# Mutating a nanobody against a stress-response A/B barrel protein

The target was a bacterial stress-response A/B barrel domain-containing protein.

Target sequence: MVRHVVMWRLKEDAGGKGRKEYAAMLAGELEGLGGLIPGILSIQAGVDHGCPGEGFDLVLVSDFPDWDALEAYQLHPEHERVRALVAGAAASRAVVDYQIS

Starting nanobody: QVQLQESGGGSVQAGGSLRLSCVASGSTSSIESMDWYRQAPGKQRELVAGILSVGFTYYGDFVKGRFTISRDNAKNTVYLQMDSLKPEDTAVYYCAARIQLGKGNVRAYWGHGTQVTVSS

The two are predicted to dock like this:
């Protein structure tokens, strides 16, 4: 089983909304992939609780059966849409992928 | 349920322009996003452009500013203005709408597609 973790720092003025509200909307889009892409074992997105300035704003934590399933997910057209949406809003991105069983 | 009807496809010479339309009908008040995808023969369907109900737009990487998505909420219609068309833009273009069902559950609805052919 493999875990895919992504964190984003969002742009200050994306979409004309506050960064927390915007992060919440993107979290919903990310979690929605669970209903659109087969083969995801679990998917959860979260909005940072802390104060802006030092940390990231949005996190994705997702689990896949193996590395091939993670690759198929990343190539899926529905993933492409959400990637494009988040990329338009993100100032920076960090990724960690690792085996957990 | 949501039904989607695309229109505006056709043939055009390279460098030309087309405007696609997608009209949504049925249970449209719950639509969270509307998008355009395209699929050429033997290729996977790929994102062209999309717009969220709150007005945020996003584009596939290949678009590079050549296409613009917009919407008319009064008519439940989204438009794709396609400029500087290239032969590699030849594909069937599909409209999609996504409805949030709660708890991160999302359902996608698809139109039947409209053919775009760009000749050199």
């Amino acid at each position: 089983m493999v875990r895919h973790v992504v964190m984003w720092r969002l742009k200050e003025d994306a979409g004309g909304k506050g960064r927390k509200e915007y992060a919440a909307m993107l979290a919903g889009e990310l979690e929605g992939l669970g209903g659109l892409i087969p083969g995801i074992l679990s998917i959860q997105a979260g909005v940072d609780h802390g104060c802006p300035g030092e940390g990231f704003d949005l996190v994705l934590v997702s689990d896949f059966p193996d590395w091939d399933a993670l690759e198929a997910y990343q190539l899926h057209p529905e993933h492409e849409r959400v990637r494009a949406l988040v990329a338009g809003a993100a100032a920076s991105r960090a990724v960690v992928d690792y085996q957990i069983s | 349920q949501v039904q989607l009807q695309e229109s505006g496809g056709g043939s055009v010479q390279a460098g030309g322009s087309l405007r696609l339309s997608c009209v949504a009908s049925g249970s449209t008040s719950s639509i969270e996003s509307m998008d355009w995808y395209r699929q050429a023969p033997g290729k996977q369907r790929e994102l062209v452009a999309g717009i969220l109900s709150v007005g945020f737009t996003y584009y596939g990487d290949f678009v590079k500013g050549r296409f613009t998505i917009s919407r008319d909420n009064a008519k439940n219609t989204v438009y794709l203005q396609m400029d500087s068309l290239k032969p590699e833009d030849t594909a069937v273009y599909y409209c999609a709408a996504r409805i949030q069902l709660g708890k991160g559950n999302v359902r996608a609805y698809w139109g039947h597609g409209t053919q775009v052919t760009v000749s050199s």

Numbering runs sequentially along each chain, without an antibody numbering scheme. All structures and binding outcomes here were computed, not measured.

The nanobody began on a largely helical surface. Its D35, L47, Y58 and R98 surrounded target R81, while its CDR2 residues L52 and F56 lay against target L85 and, respectively, M25 and Y22. In CDR3, V106 rested on target G32 and L36. Framework residues contacted the target between L75 and R83.

Each candidate was built on the baseline, the best design up to that point, and compared with it.

## S33K

S33, in CDR1, grazed target R81. The lysine variant was predicted to lose much of its affinity, and it was dropped. No reliable pose emerged, perhaps because a long, positive side chain crowded and repelled R81.

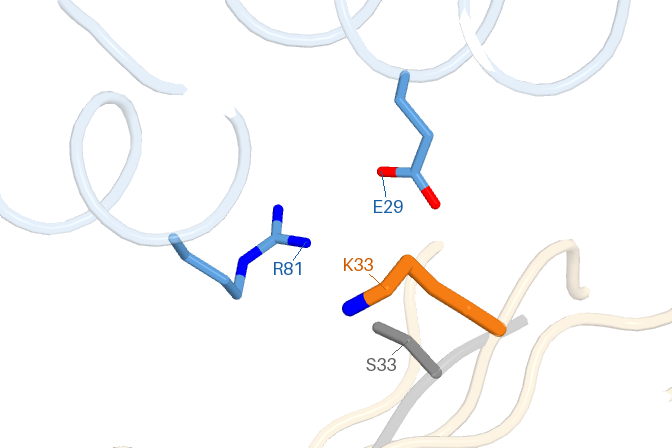
S33K near target E29 and R81, with the old side chain gray, the new one orange and target residues blue. Only one of the repeated predictions is pictured each time, with dashes for its possible hydrogen bonds; the text goes by what most predictions agree on, which may be fewer bonds.

## G104R

G104, in CDR3, lightly touched target E31 and G32. Predicted binding with arginine was judged about equivalent, so the baseline stayed. R104 formed a salt bridge with target E31 and a hydrogen bond to the I43 backbone, but binder Q44 slipped off target P77. New contacts need not bring a net gain.

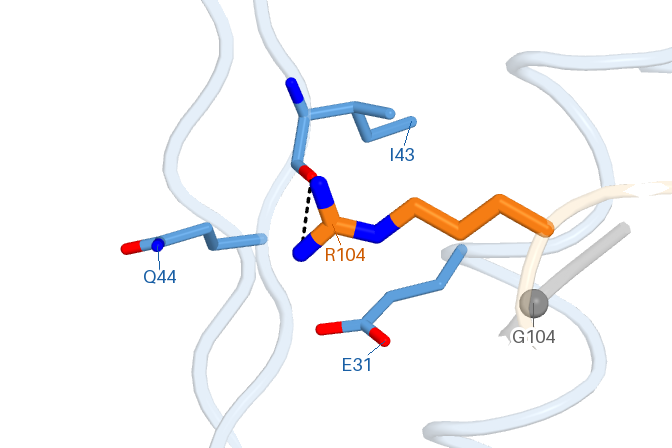
G104R with target E31, I43 and Q44.

## R98Y

R98, in CDR3, formed a salt bridge with target E78 but lay against the like-charged R81. With tyrosine in place, predicted binding improved, and this became the baseline. Y98 hydrogen-bonded to E78 and packed against target L36, E78 and R81. The neutral ring probably relieved repulsion and added packing while keeping a polar link.

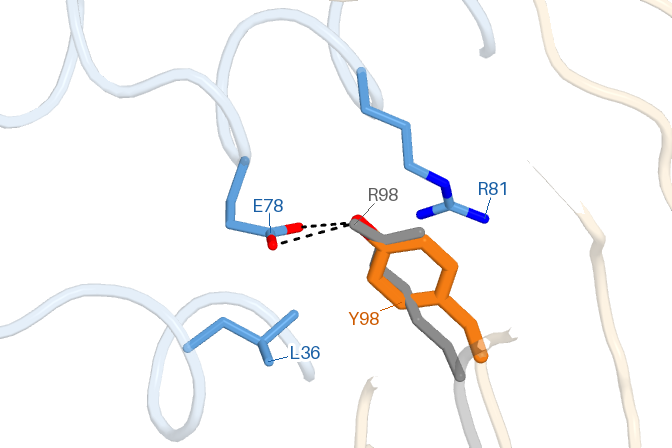
R98Y with target L36, E78 and R81.

## V54S, Y98R, Q100F and G104F

V54 had no persistent contact in this baseline, Y98 sat among target L36, E78 and R81, and Q100 and G104 skimmed target G28 and E31/G32, respectively. The candidate was expected to lose substantial affinity and was discarded. F100 reached target E29 and F104 reached G34 and I43, but R98 again faced R81. Binder S33 and D35 lost the hydrogen bond and salt bridge they had been making to R81, which may have outweighed the new packing.

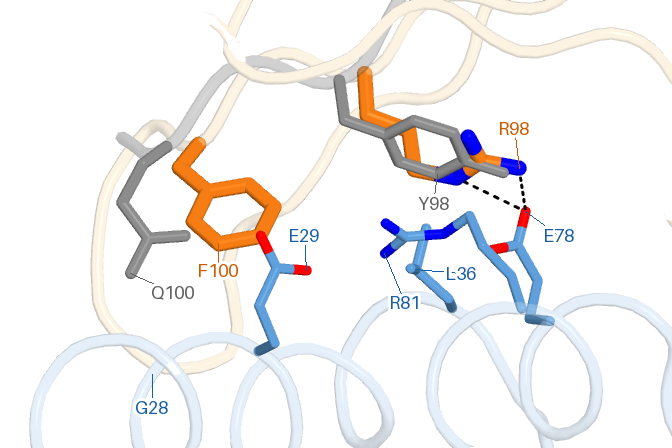
Y98R and Q100F with target G28, E29, L36, E78 and R81.

## L52Q, Y98L and A108V

L52 packed against target M25 and L85, Y98 bonded to E78, and A108 brushed L36. Computed binding was judged far worse, and the baseline stood. No dependable pose was found. Putting a polar amide on a hydrophobic patch and removing the tyrosine hydroxyl were both plausible costs.

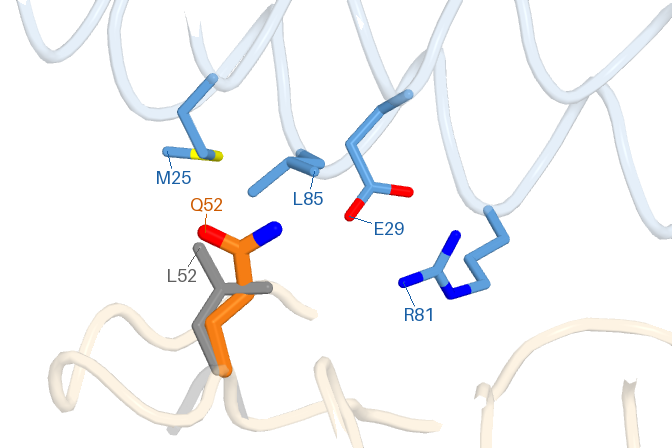
L52Q overlaid on the baseline pose, with target M25, E29, R81 and L85.

## S33T, D35G, Y58R and Y98L

All four original residues contacted target R81, with S33 and Y58 hydrogen-bonding to it and D35 forming a salt bridge. With these mutations, modelled binding was far weaker, and none was kept. The pose was uncertain, likely because R81 lost its countercharge and aromatic neighbours while gaining a positive one.

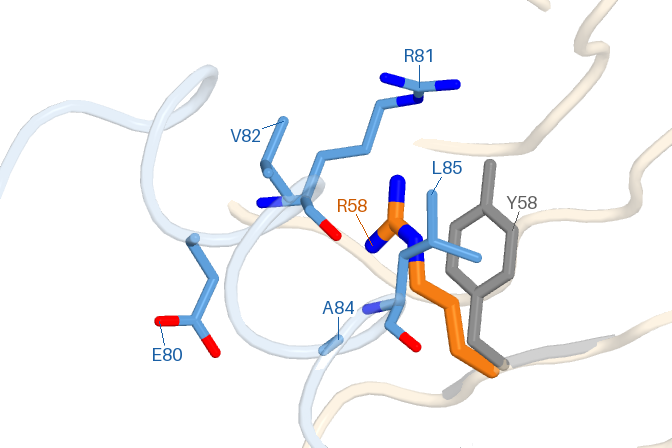
Y58R overlaid on the baseline pose, with target E80, R81, A84 and L85.

## S33Q, D35E, Y98D and Q100R

S33, D35 and Y98 held target R81, while Q100 skimmed G28. Predicted affinity fell steeply, and the candidate was rejected. It had no convincing pose. Longer side chains at 33 and 35 may have fitted poorly, and D98 could have repelled target E78.

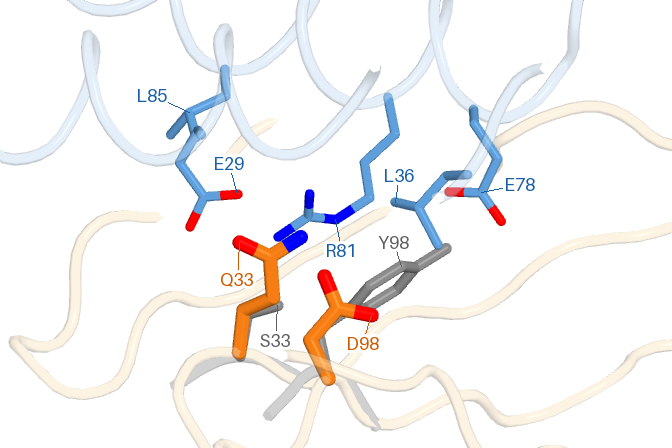
Y98D and S33Q overlaid on the baseline pose, with target E29, L36, E78 and R81.

## E32N, Q100R and G104T

Binder E32 had no lasting contact, while Q100 and G104 only grazed target G28, E31 and G32. Predicted binding was judged better, and all three mutations joined the baseline. N32 hydrogen-bonded to target E29, and R100 to the G28 backbone. T104 packed on target E31 and made a backbone-to-backbone hydrogen bond with G35. Removing an acid and adding a base probably suited this acidic helix, though no mutation could be credited alone.

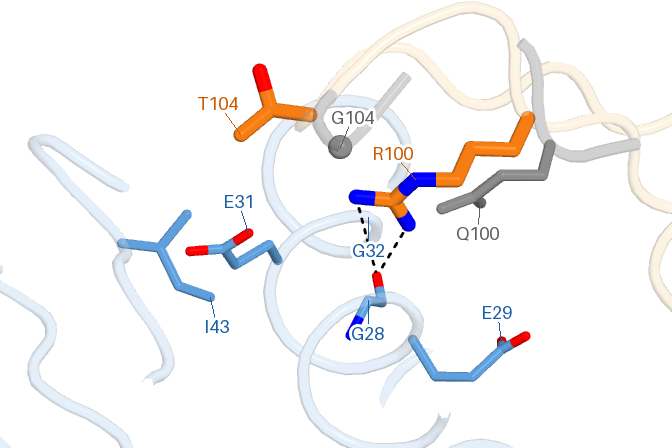
G104T and Q100R with target G28, E29, E31, G32 and I43.

## Y98E

Y98 packed among target L36, E78 and R81. With glutamate there, the target was predicted to be engaged far less well, so tyrosine stayed. No stable placement was found. An acid might have paired with R81, but it sacrificed the ring and probably repelled E78.

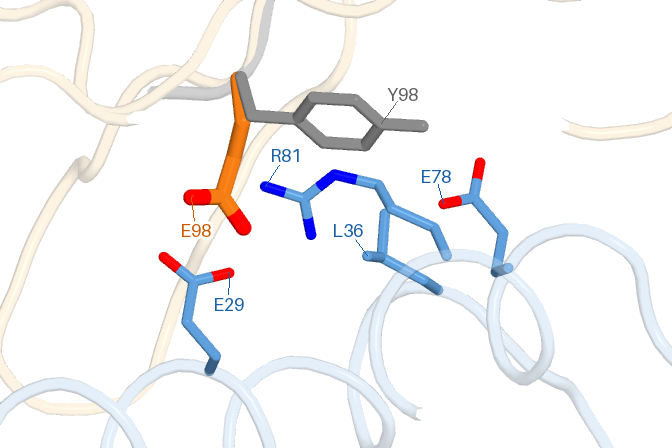
Y98E overlaid on the baseline pose, with target E29, L36, E78 and R81.

## S33D, F56I and T104Y

S33 bonded to target R81, F56 covered Y22, L85, G88 and A89, and T104 contacted E31 and G35. The candidate was expected to lose a great deal of affinity and was set aside. Without a trustworthy pose, the loss could not be traced to any one change.

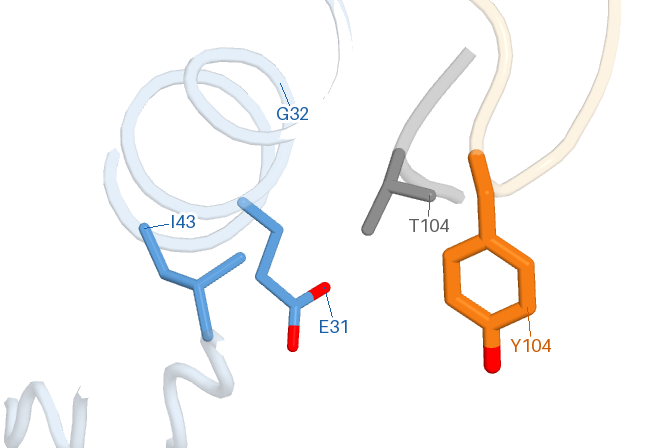
T104Y overlaid on the baseline pose, with target E31, G32 and I43.

## Y59F

Y59, in CDR2, made only glancing contact with target A84. Computed binding was judged about the same, and the baseline was retained. F59 was just as peripheral, suggesting that the hydroxyl contributed little.

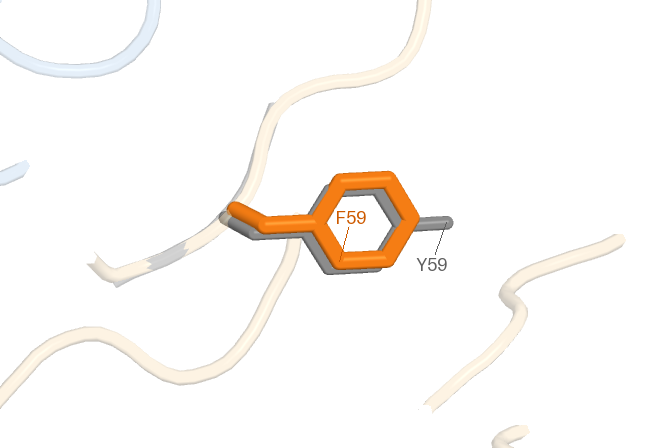
Y59F, with no target residue close enough to be drawn.

## V106G

V106 rested on target G32 and L36. With glycine in its place, predicted binding was far poorer, and valine was kept. The model gave no reliable pose. Removing the side chain probably emptied a hydrophobic contact and loosened CDR3.

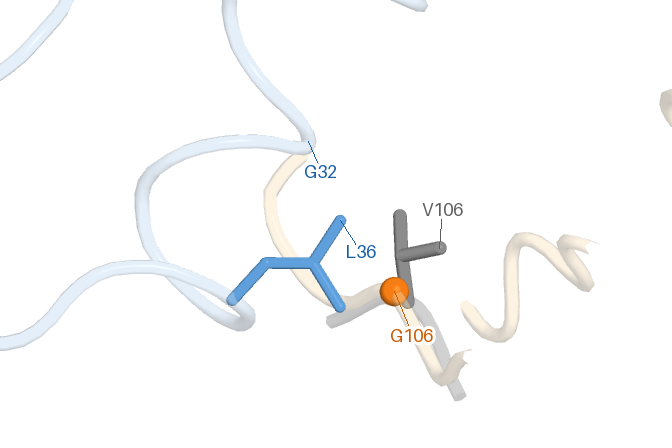
V106G with target G32 and L36.

## D35G, L52F, Y58F and Y59W

D35 and Y58 bonded to target R81, L52 packed on M25 and L85, and Y59 grazed A84. Predicted affinity dropped sharply, leaving the baseline unchanged. F52 traded target M25 for E29, and W59 stayed peripheral. F58 still packed on R81, but the polar bonds to it from binder positions 33, 35 and 58 all disappeared. Packing apparently could not replace them.

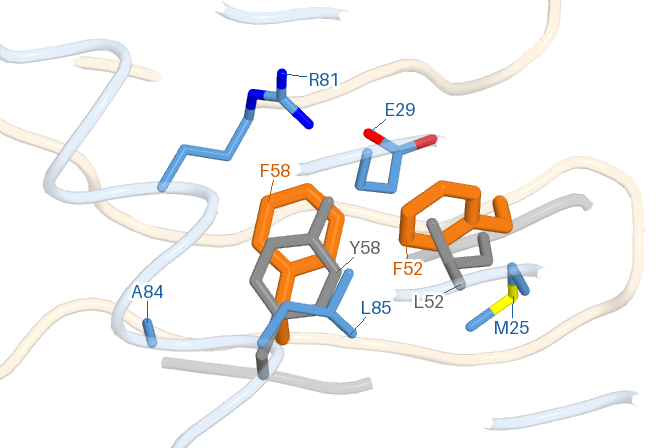
L52F and Y58F with target M25, E29, R81, A84 and L85.

## R100E

R100 lay on target G28 and hydrogen-bonded to its backbone. Modelled binding with glutamate was judged far worse, so arginine remained. E100 hardly reached G28. Its side chain could not donate that hydrogen bond and was probably repelled by target E29 and E31.

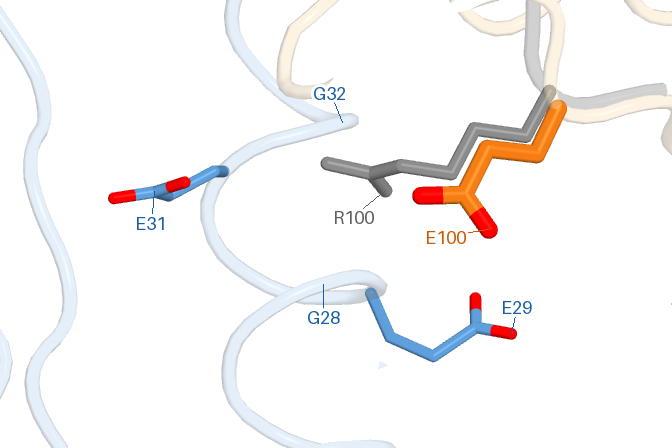
R100E with target G28, E29, E31 and G32.

## S33Y, D35A, L52R and V106L

S33 and D35 bonded to target R81, L52 lay on M25 and L85, and V106 on G32 and L36. With these replacements, predicted binding was much weaker, and none was adopted. No credible pose emerged. Losing the salt bridge and placing a charge on the hydrophobic patch were possible causes.

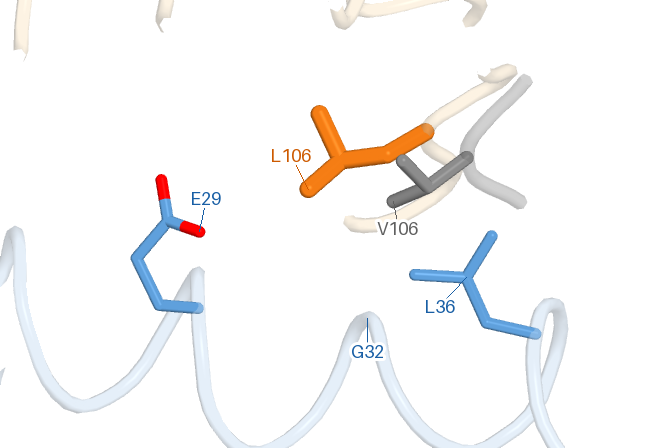
V106L overlaid on the baseline pose, with target E29, G32 and L36.

## F56I, Y59F, K103R and A108V

F56 covered target Y22, L85, G88 and A89, and K103 packed on E31. Y59 and A108 brushed target A84 and L36, respectively. The candidate was predicted to gain affinity and became the baseline.

I56 packed on target Y22 and M25, while R103 added a salt bridge to E31 and a hydrogen bond to the I43 backbone. F59 and V108 stayed marginal, and binder N32 lost its bond to target E29. The new contacts at 56 and 103 may explain the gain, though neither was isolated. F56I and A108V had each appeared in a rejected candidate, so a poor combination need not condemn its members.

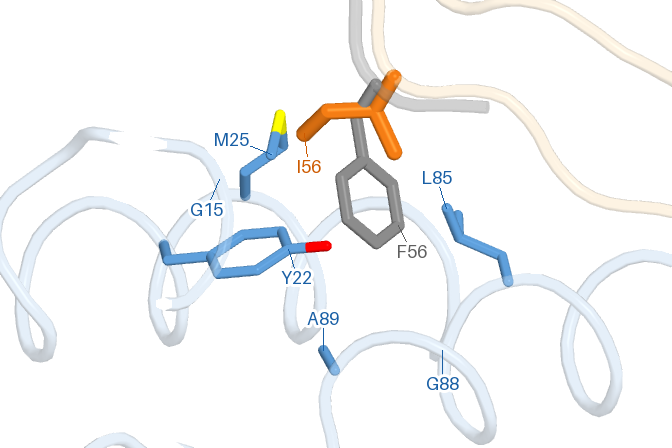
F56I with target Y22, M25, L85, G88 and A89.

## I56F, R103K and V106P

I56 touched target Y22 and M25, R103 bonded to E31 and I43, and V106 lay on G32 and L36. Predicted binding was judged worse, and the baseline held. F56 resumed its earlier contacts, P106 kept valine's partners, and K103 retained the salt bridge but bonded to target G32 instead of I43. Binder T104 lost target G34 and G35, hinting at a less favorable loop shape.

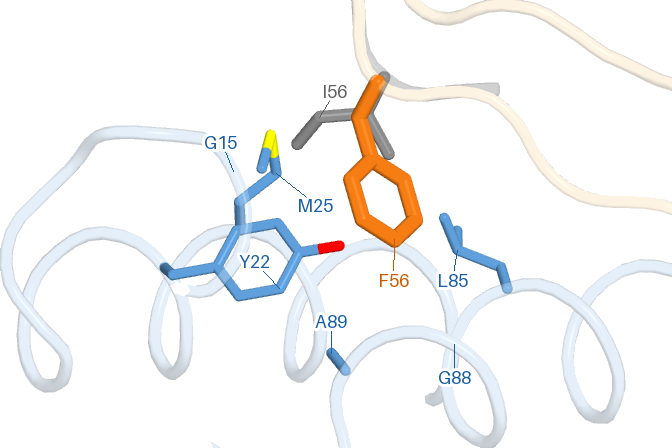
I56F with target Y22, M25, L85, G88 and A89.

## Y98R, R100F and R103P

Y98 sat among target L36, E78 and R81, R100 bonded to G28, and R103 to E31 and I43. With these mutations, modelled binding weakened, and they were not kept. R98 again faced the like-charged R81, F100 packed on target G28 and E29 without hydrogen-bonding, and P103 made only faint contact. Binder T104 also lost target G34 and G35. Fewer polar links along the acidic helix probably contributed.

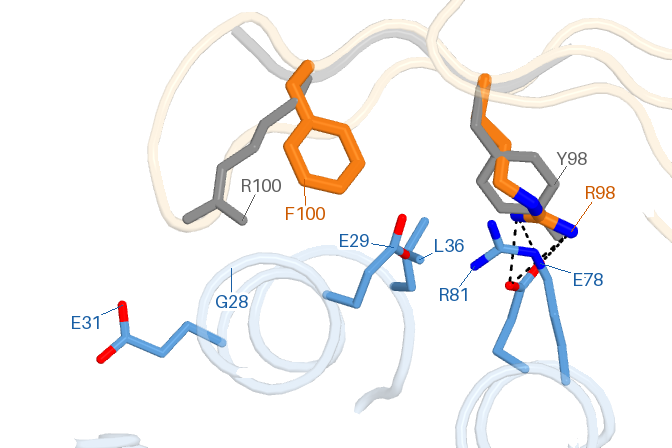
Y98R and R100F with target G28, E29, E31, L36, E78 and R81.

## The final design

The best design carried E32N, F56I, Y59F, R98Y, Q100R, K103R, G104T and A108V. It was predicted to bind far better than the starting nanobody, with a confidently modelled interface.

Final sequence: QVQLQESGGGSVQAGGSLRLSCVASGSTSSINSMDWYRQAPGKQRELVAGILSVGITYFGDFVKGRFTISRDNAKNTVYLQMDSLKPEDTAVYYCAAYIRLGRTNVRVYWGHGTQVTVSS

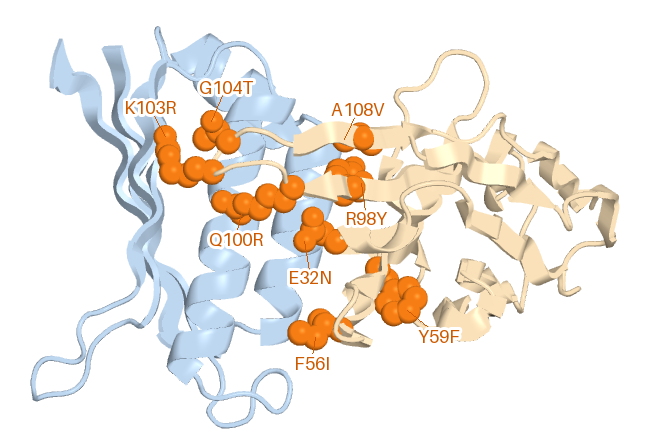
The final complex, with the target pale blue, the binder pale orange and side chains that differ from the start as orange spheres.

## What this target wants from a binder

The predictions favored surrounding target R81 with a small hydrogen-bonding residue (S33), an acid (D35) and tyrosines (Y58 and Y98). Position 98, between oppositely charged target residues, did best with a neutral ring that could also bond to E78.

Along target G28 to G35, they favored arginines at binder positions 100 and 103 and a compact threonine at 104, all making hydrogen bonds to the target backbone. Aliphatic side chains suited the hydrophobic patches: L52 and I56 against target Y22, M25 and L85, and V106 against G32 and L36. Framework Q44 and D61 added bonds to target L75 and R83, while position 59 appeared to matter little.

The clearest things to avoid, by these predictions, were lysine at 33, a charge at 98, an acid at 100 and glycine at 106. Replacing D35, L52 or Y58, or putting an aromatic ring at 104, also accompanied large predicted losses, though only in combination with other mutations.